The nanobody covered a surface of a winged helix-turn-helix transcriptional regulator from a Candidatus Competibacteraceae bacterium, where short strands bearing valines and threonines lay between an aspartate- and proline-rich loop and a run of arginines. Every structure and every verdict on binding below came from computation rather than measurement.

Target sequence: MLIKSDYPSDKSGNAEYLLDRSNESLWCDGREIKLRPKLYILLDYMIKNPMRLLTLDELLNKVWPDAYVSPEIIKTYVHDLRKILHDDPDNPRFIVTVRRRGYTFIGRIAIKPAPVEGRPHTHDDPGFHF

Starting nanobody: QVQLQESGGGLVQAGGSLRLSCTASGRTDSIFAMGWFRQAPGKEREFVATVLWRVGIPDYADSVKGRFTISRDNAKNTVYLQMNSLKPEDTAVYYCAATTTGKYGSASDYQYWGQGTQVTVSS

This is the structural model for those sequences.
Amino acid sequence: MLIKSDYPSDKSGNAEYLLDRSNESLWCDGREIKLRPKLYILLDYMIKNPMRLLTLDELLNKVWPDAYVSPEIIKTYVHDLRKILHDDPDNPRFIVTVRRRGYTFIGRIAIKPAPVEGRPHTHDDPGFHF
Amino acid sequence: QVQLQESGGGLVQAGGSLRLSCTASGRTDSIFAMGWFRQAPGKEREFVATVLWRVGIPDYADSVKGRFTISRDNAKNTVYLQMNSLKPEDTAVYYCAATTTGKYGSASDYQYWGQGTQVTVSS
Repeated sequence: MLIKSDYPSDKSGNAEYLLDRSNESLWCDGREIKLRPKLYILLDYMIKNPMRLLTLDELLNKVWPDAYVSPEIIKTYVHDLRKILHDDPDNPRFIVTVRRRGYTFIGRIAIKPAPVEGRPHTHDDPGFHF
Repeated sequence: QVQLQESGGGLVQAGGSLRLSCTASGRTDSIFAMGWFRQAPGKEREFVATVLWRVGIPDYADSVKGRFTISRDNAKNTVYLQMNSLKPEDTAVYYCAATTTGKYGSASDYQYWGQGTQVTVSS
């Protein structure tokens, strides 16, 4: 069920974005943009944790928990998200850079909920990818 | 199109406290960050503290961390700088500044400035 009435009705004419958790994609103006896995994880995490500092360490631990990577990789991924969101870092509507510390998500993106799942089995479910 | 007015400067003994205020007027809906810079005689203007307007996240120069606290009151369009444990090296003219862009790290990132308020810390 879509909840279209929850969007702000202002005069800015903001594009409506919808995060589709089932398909790991972002919808914008009727177009579906498939997100590669790490980019989806980053955006989903930001949307769920708005209006607070997301430190480089916190983001590394959430998006790359099993890899030893430089914090500079986050900069690349944020650049890619900004490109997809048409977000200008000098006039941000979605992602704010907090100098030397990390990022804050200030935008609003609706979430299309995933279908209700049954209890997962560790050995029975075909097609699971973790 | 943003006007800034500072208040609260003065003379104080070392170890003392002062609270600066800066009120914004005009097109304040465009403010991204507000903060404070200071300039001592013969020195360049230096960053002191800033706060991101919407989210309230502060940033401080290393020289003032733990002693100064920046805060904002969005309803009054006002930013405050609480300065505790003042030292003679804190003596300077303090300028309120505002930026309407997403950059806020150096003086060149700020488009709007107050006229400054003198802070003098005597030993």

Both chains were numbered sequentially, without an antibody numbering scheme. Initially, the binder's CDR1 touched the target's P92 and V96, CDR2 lay across the strands and reached the arginines, and CDR3 met the target's D90 and R99. All changes were made in the binder.

## Mutant 1

Following T to N at position 101 and G to R at position 105, predicted binding was greatly reduced. Both CDR3 residues had only grazed the target, at D90 and R99 respectively, and the mutant could not be placed reliably. An added arginine may have been repelled by the target's R99 and R100.

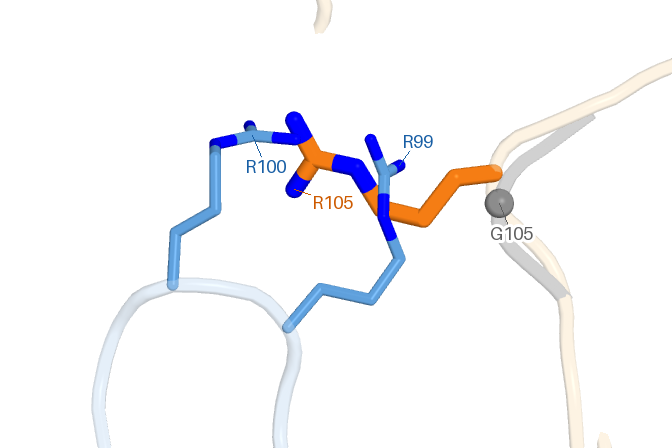
G to R at position 105 near target R99 and R100, overlaid on the earlier pose, with the old side chain gray, the new one orange and target residues blue. Throughout, dashed lines are the polar contacts of just the one model drawn; only those that persist from model to model count as bonds in the text.

## Mutant 2

R to I at position 54 with G to E at position 102 was expected to weaken binding severely. The binder's R54 had packed against the target's I106 and hydrogen-bonded to its backbone, while G102 had paired backbones with the target's D90. No dependable complex emerged. Isoleucine cannot donate a side-chain hydrogen bond, and glutamate may have brought like charge too near D90.

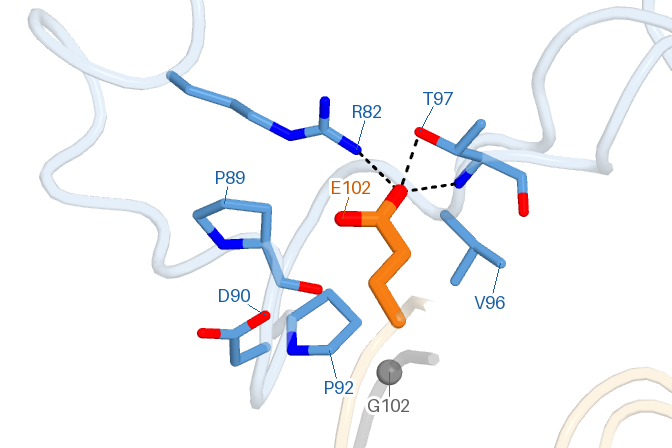
G to E at position 102, with target P89, D90 and P92.

## Mutant 3

After V to M at position 55 and D to Y at position 59, the computed affinity was much lower. In CDR2, V55 had rested on the target's M51 and T104, and D59 had formed salt bridges with the target's R99 and R100. The mutant's placement was uncertain. Losing the acid was a plausible cause, although the longer methionine could also have interfered.

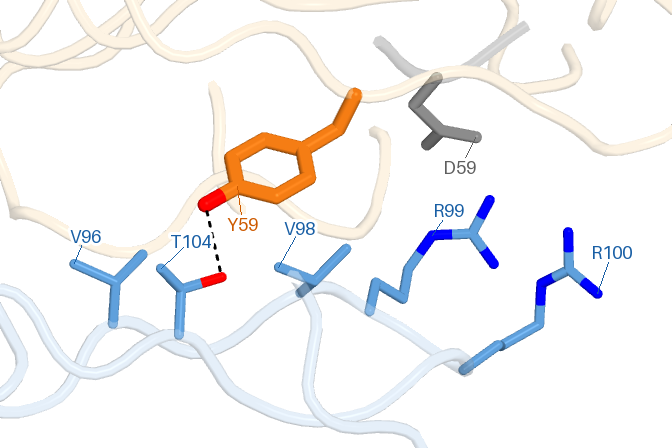
D to Y at position 59, with target R99 and R100.

## Mutant 4

The variant with G to I at position 102 and G to D at position 105 was predicted to perform far worse than the best design so far, still the starting nanobody. No trustworthy arrangement was found. A branched, nonpolar side chain may have disturbed the backbone bond from position 102 to the target's D90, while the effect of aspartate near the target's R99 remained unknown.

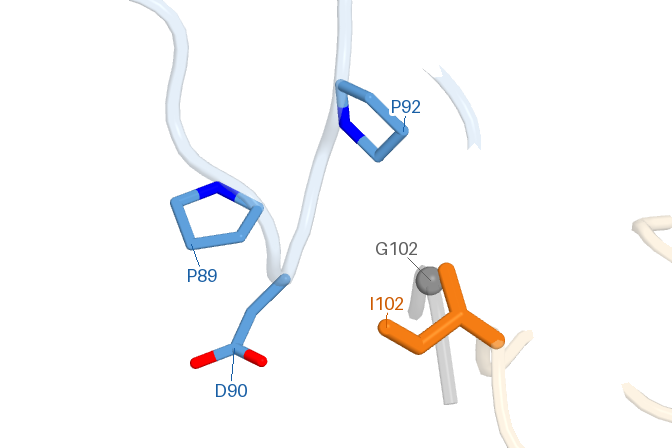
G to I at position 102, with target P89, D90 and P92.

## Mutant 5

Following D to S at position 29 and S to R at position 30, modelled binding was enhanced. Neither CDR1 position touched the target consistently before or after, so the contacts did not explain the gain. Both changes were carried forward.

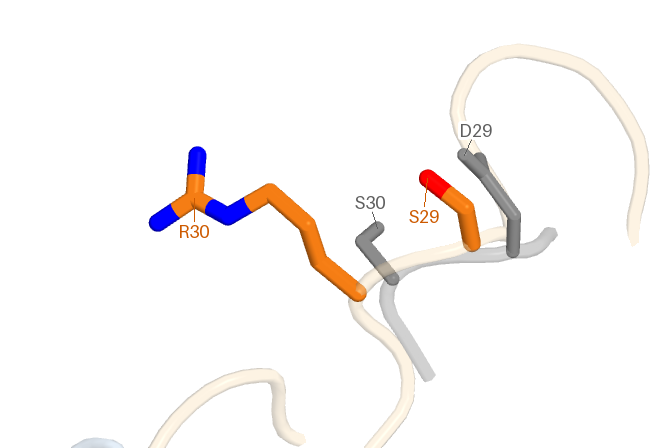
D to S at position 29 and S to R at position 30, with no target residue near enough to draw.

## Mutant 6

F to W at position 32 with L to M at position 52 was expected to weaken binding sharply. The binder's F32 had packed against the target's P92 and V96, and L52 had brushed the target's V96 and V98. The mutant lacked a credible binding mode, perhaps because the larger ring or the unbranched methionine fitted this nonpolar patch poorly.

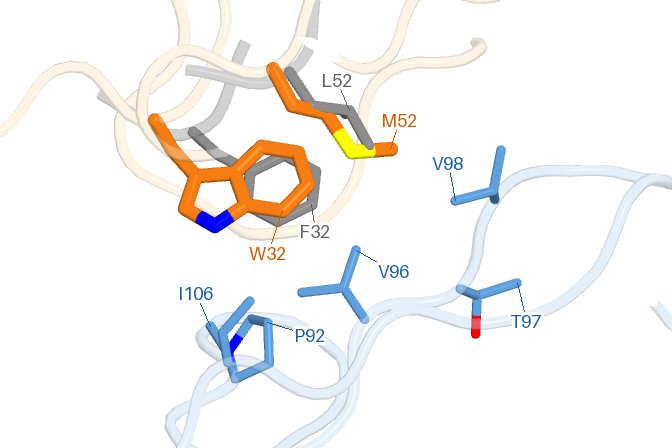
F to W at position 32 and L to M at position 52, with target P92, V96 and V98.

## Mutant 7

After F to Y at position 32 and G to E at position 105, the predicted affinity was higher. The tyrosine kept the contact with the target's P92 and exchanged packing on V96 for a hydrogen bond to the T97 backbone, presumably through its hydroxyl. The glutamate lay against the target's R99 and formed a salt bridge with R100, supplying charge that glycine had lacked.

Elsewhere, the binder's R30 reached the target's N91, L52 settled on V98, and R54 bonded to the P92 backbone. The binder's V55 left the target's M51, and G102 lost its backbone-to-backbone pairing with D90. Both changes were kept, though their contributions could not be separated.

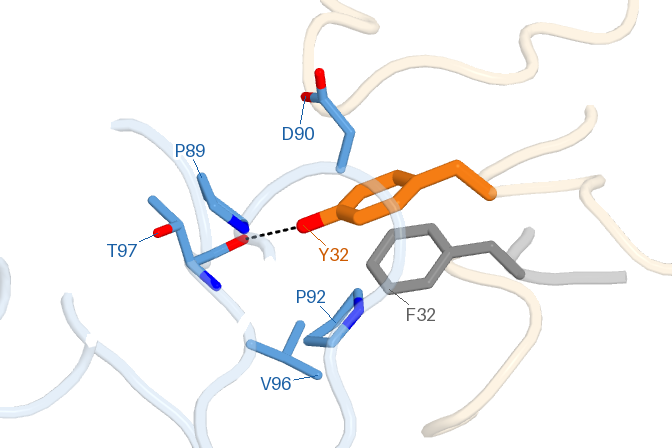
F to Y at position 32, with target P92, V96 and T97.

## Mutant 8

The variant with Y to I at position 32 and T to V at position 101 performed far worse in the prediction than the best design so far, and its position on the target was unresolved. Each change removed a hydroxyl. The binder's T101 had scarcely touched the target's D90, so losing the tyrosine's ring and its bond to the target's T97 seemed the likelier cause.

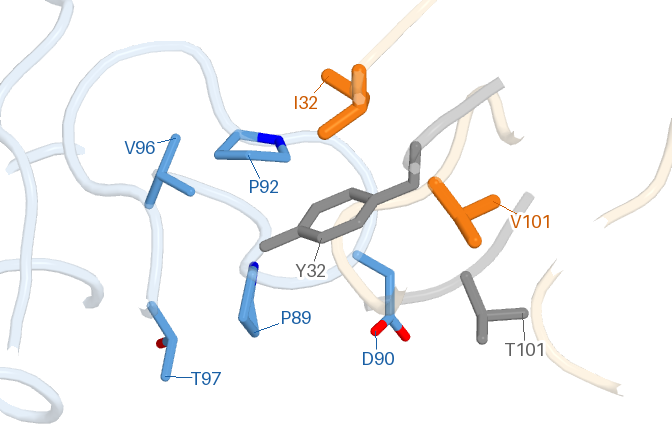
Y to I at position 32 and T to V at position 101, with target D90, P92 and T97.

## Mutant 9

Following Y to R at position 32 and Y to Q at position 104, computed binding was greatly reduced. The binder's Y104 had packed against the target's R99 and hydrogen-bonded to its backbone, much as Y32 had combined packing and bonding at the target's P92 and T97. No reliable complex formed in the model. Flexible polar side chains may have been poor substitutes for flat rings.

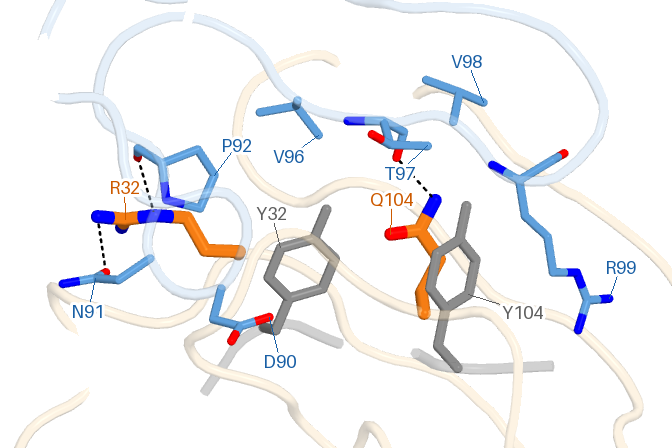
Y to R at position 32 and Y to Q at position 104, with target P92, T97 and R99.

## Mutant 10

P to R at position 58 with Y to F at position 104 was expected to weaken binding severely, and the mutant could not be positioned with confidence. The binder's P58 had made a backbone hydrogen bond to the target's R101, so arginine both relaxed the backbone and added like charge there. Phenylalanine retained a ring but lacked the hydroxyl for bonding to the target's R99. Either change could have been responsible.

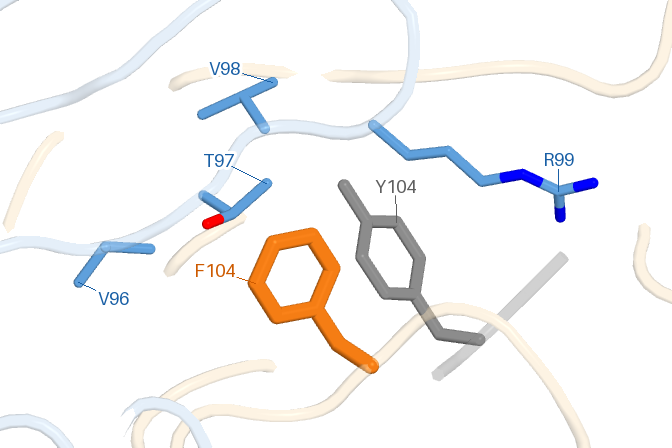
Y to F at position 104, with target V98 and R99.

## Mutant 11

After L to I at position 52 and G to N at position 102, the predicted affinity was much higher. Leucine had packed on the target's V98 alone, whereas isoleucine covered V96 as well. Glycine had by now been making backbone hydrogen bonds to the target's D90 and R99. Asparagine preserved these, packed against P89 and added a further hydrogen bond to R99, suggesting that a small neutral amide suited the space between acid and base. The binder's T101 also settled against the target's D90. Both changes were retained.

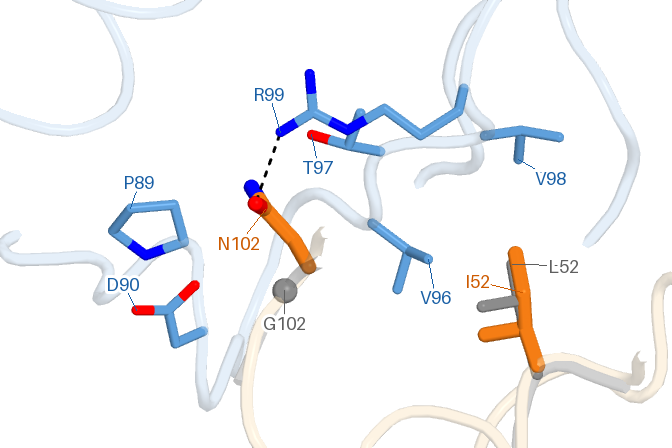
L to I at position 52 and G to N at position 102, with target P89, D90, V96, V98 and R99.

## Mutant 12

The variant with G to D at position 56 and N to G at position 102 was predicted to perform far worse than the best design so far. Position 56 made no lasting target contact in either form. Glycine at 102 kept the backbone bonds but lost the target's P89 and the extra bond to R99, and the binder's Y32 lost its packing on the target's D90. This pointed to the asparagine, although aspartate might also have strained CDR2.

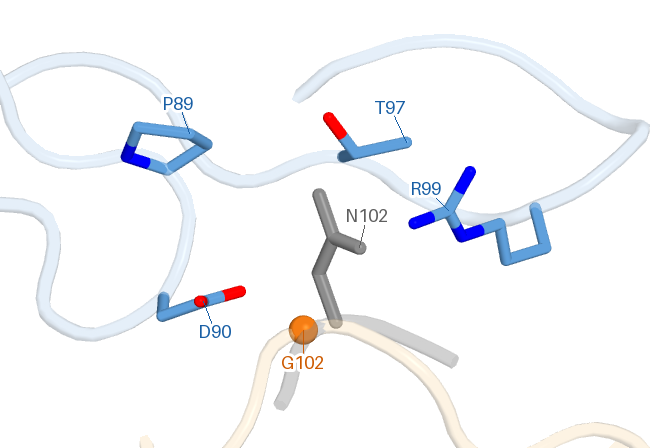
N to G at position 102, with target P89, D90 and R99.

## Mutant 13

Following I to V at position 57 and Y to F at position 104, modelled binding was greatly reduced, with no dependable placement. The binder's I57 had packed on the target's L53 and V98, which the shorter valine may have covered less well. This second setback with phenylalanine at 104 hinted that the hydrogen bond to the target's R99 mattered, though that change was never tested alone.

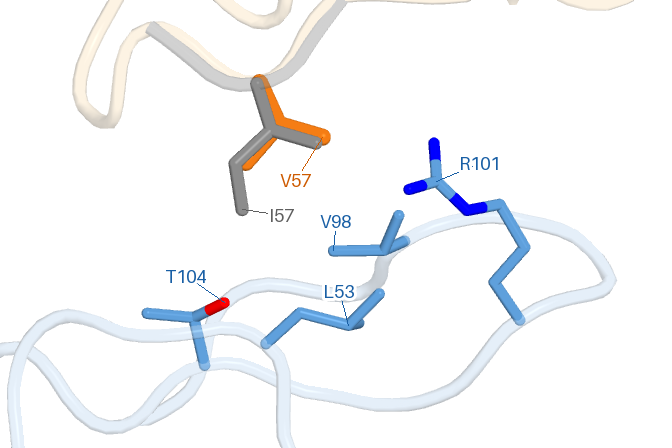
I to V at position 57, overlaid on the earlier pose, with target L53 and V98.

## Mutant 14

N to Q at position 102 with E to W at position 105 was expected to weaken binding substantially. Glutamine still touched the target's P89 and kept the backbone bond to D90, but lost both bonds to R99 and bonded to T97 instead. Tryptophan gave up the salt bridge to the target's R100 and only skimmed the two arginines. The binder's Y32 again left the target's D90. Amide length and negative charge both appeared relevant.

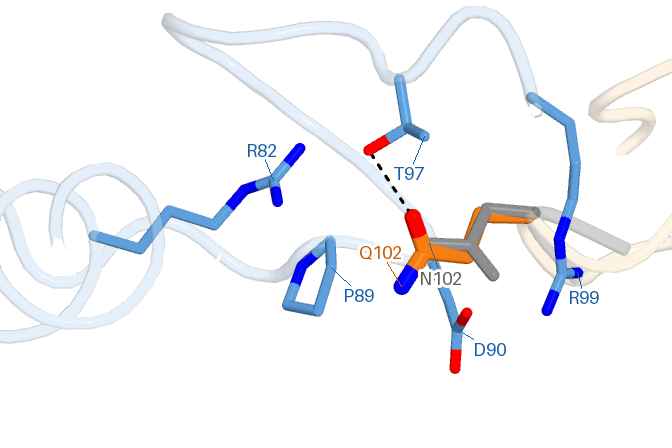
N to Q at position 102, with target P89, D90, T97 and R99.

## Mutant 15

After Y to F at position 32 and N to G at position 102, the computed affinity was much lower. These reversions left phenylalanine on the target's P92 and V96, without the T97 bond or D90 packing, and glycine with only its backbone pairing to D90. The binder's R54, V55 and I57 regained their original contacts with the target's I106, M51 and T104 respectively, while R30 left N91, R54 left P92 and V55 left V96. The two polar side chains had apparently helped to hold the newer arrangement.

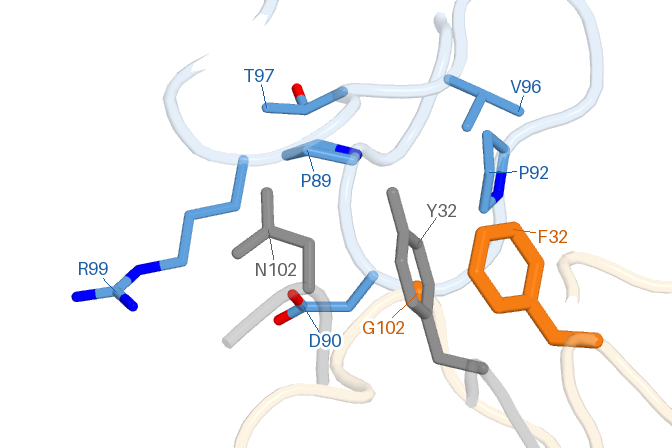
Y to F at position 32 and N to G at position 102, with target D90, P92, T97 and R99.

## Mutant 16

The variant with R to D at position 30 and Y to N at position 104 performed far worse in the prediction than the best design so far, and its binding mode was uncertain. The binder's R30 had lain against the target's N91, in an acidic loop that might repel aspartate. Asparagine was probably too short to reproduce the tyrosine's packing and bonding at the target's R99.

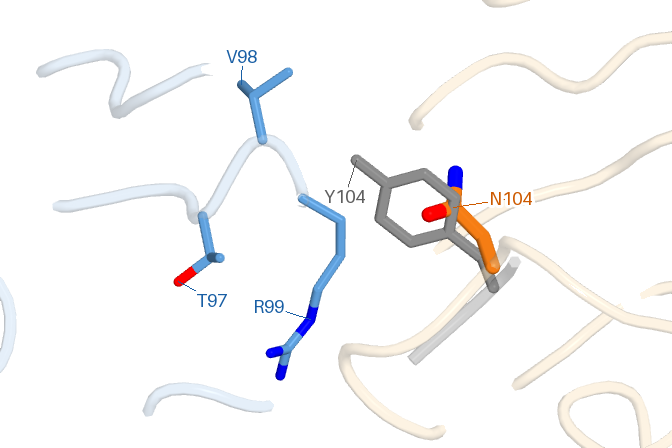
Y to N at position 104, overlaid on the earlier pose, with target V98 and R99.

## Mutant 17

Following I to K at position 52 and K to R at position 103, predicted binding was sharply reduced, and no convincing complex resulted. Lysine at 52 would have put a charge against the target's nonpolar V96 and V98, where isoleucine had packed. The binder's K103 already lay near the like charge of the target's R99, which arginine would not have relieved.

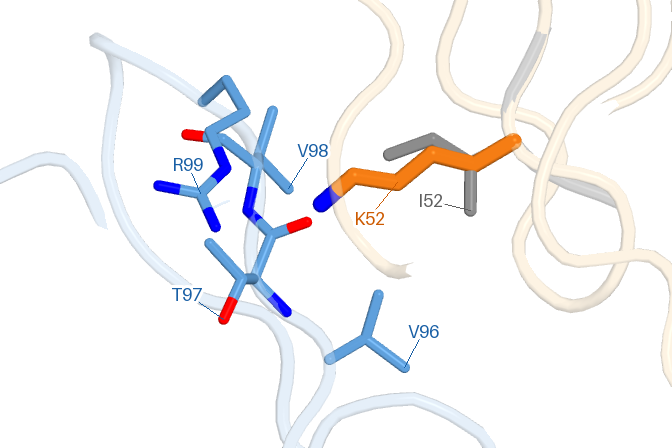
I to K at position 52, overlaid on the earlier pose, with target V96 and V98.

## Mutant 18

Y to L at position 32 with R to L at position 54 was expected to weaken binding severely. The mutant had no reliable placement. Leucine side chains could supply neither the bond from the binder's Y32 to the target's T97 backbone nor that from R54 to the P92 backbone, which probably contributed to the loss.

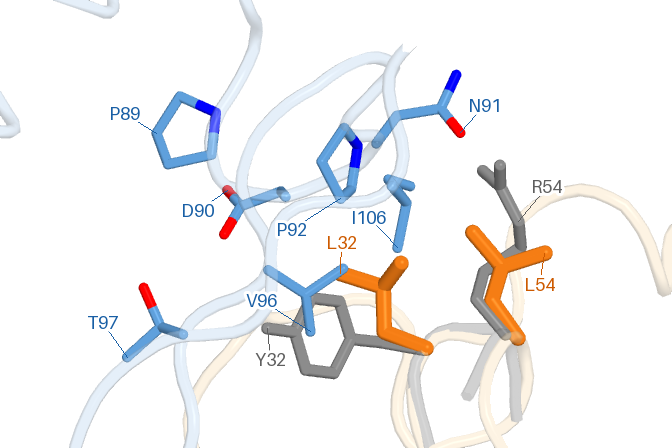
Y to L at position 32 and R to L at position 54, overlaid on the earlier pose, with target D90, P92 and T97.

## What the predictions favored

The best design overall was mutant 11, with S29, R30, Y32, I52, N102 and E105 in place of the starting residues. Its interface was modelled with confidence, and its predicted binding was far better than at the start.

Final nanobody: QVQLQESGGGLVQAGGSLRLSCTASGRTSRIYAMGWFRQAPGKEREFVATVIWRVGIPDYADSVKGRFTISRDNAKNTVYLQMNSLKPEDTAVYYCAATTTNKYESASDYQYWGQGTQVTVSS

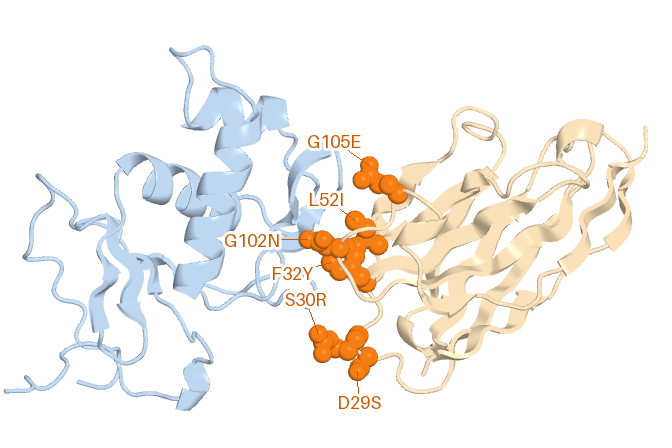
The final complex, with the target pale blue, the binder pale orange and side chains differing from the start as orange spheres.

The predictions favored hydrogen-bond donors for the target's exposed backbone: the binder's Y32 for T97, R54 for P92 and Y104 for R99, with both tyrosine rings also packing. They favored a short amide at binder position 102, linking the target's P89, D90 and R99. Branched nonpolar residues at binder positions 52, 55 and 57 covered the target's L53, V96, V98 and T104, while the binder's D59 and E105 paired with the target's R100.

Because changes always came in pairs, these preferences remained inferences. The predictions argued against replacing either tyrosine, removing either acid or the donor at binder position 54, shortening or lengthening N102, and placing positive charge against the target's valines or adding it beside its arginines.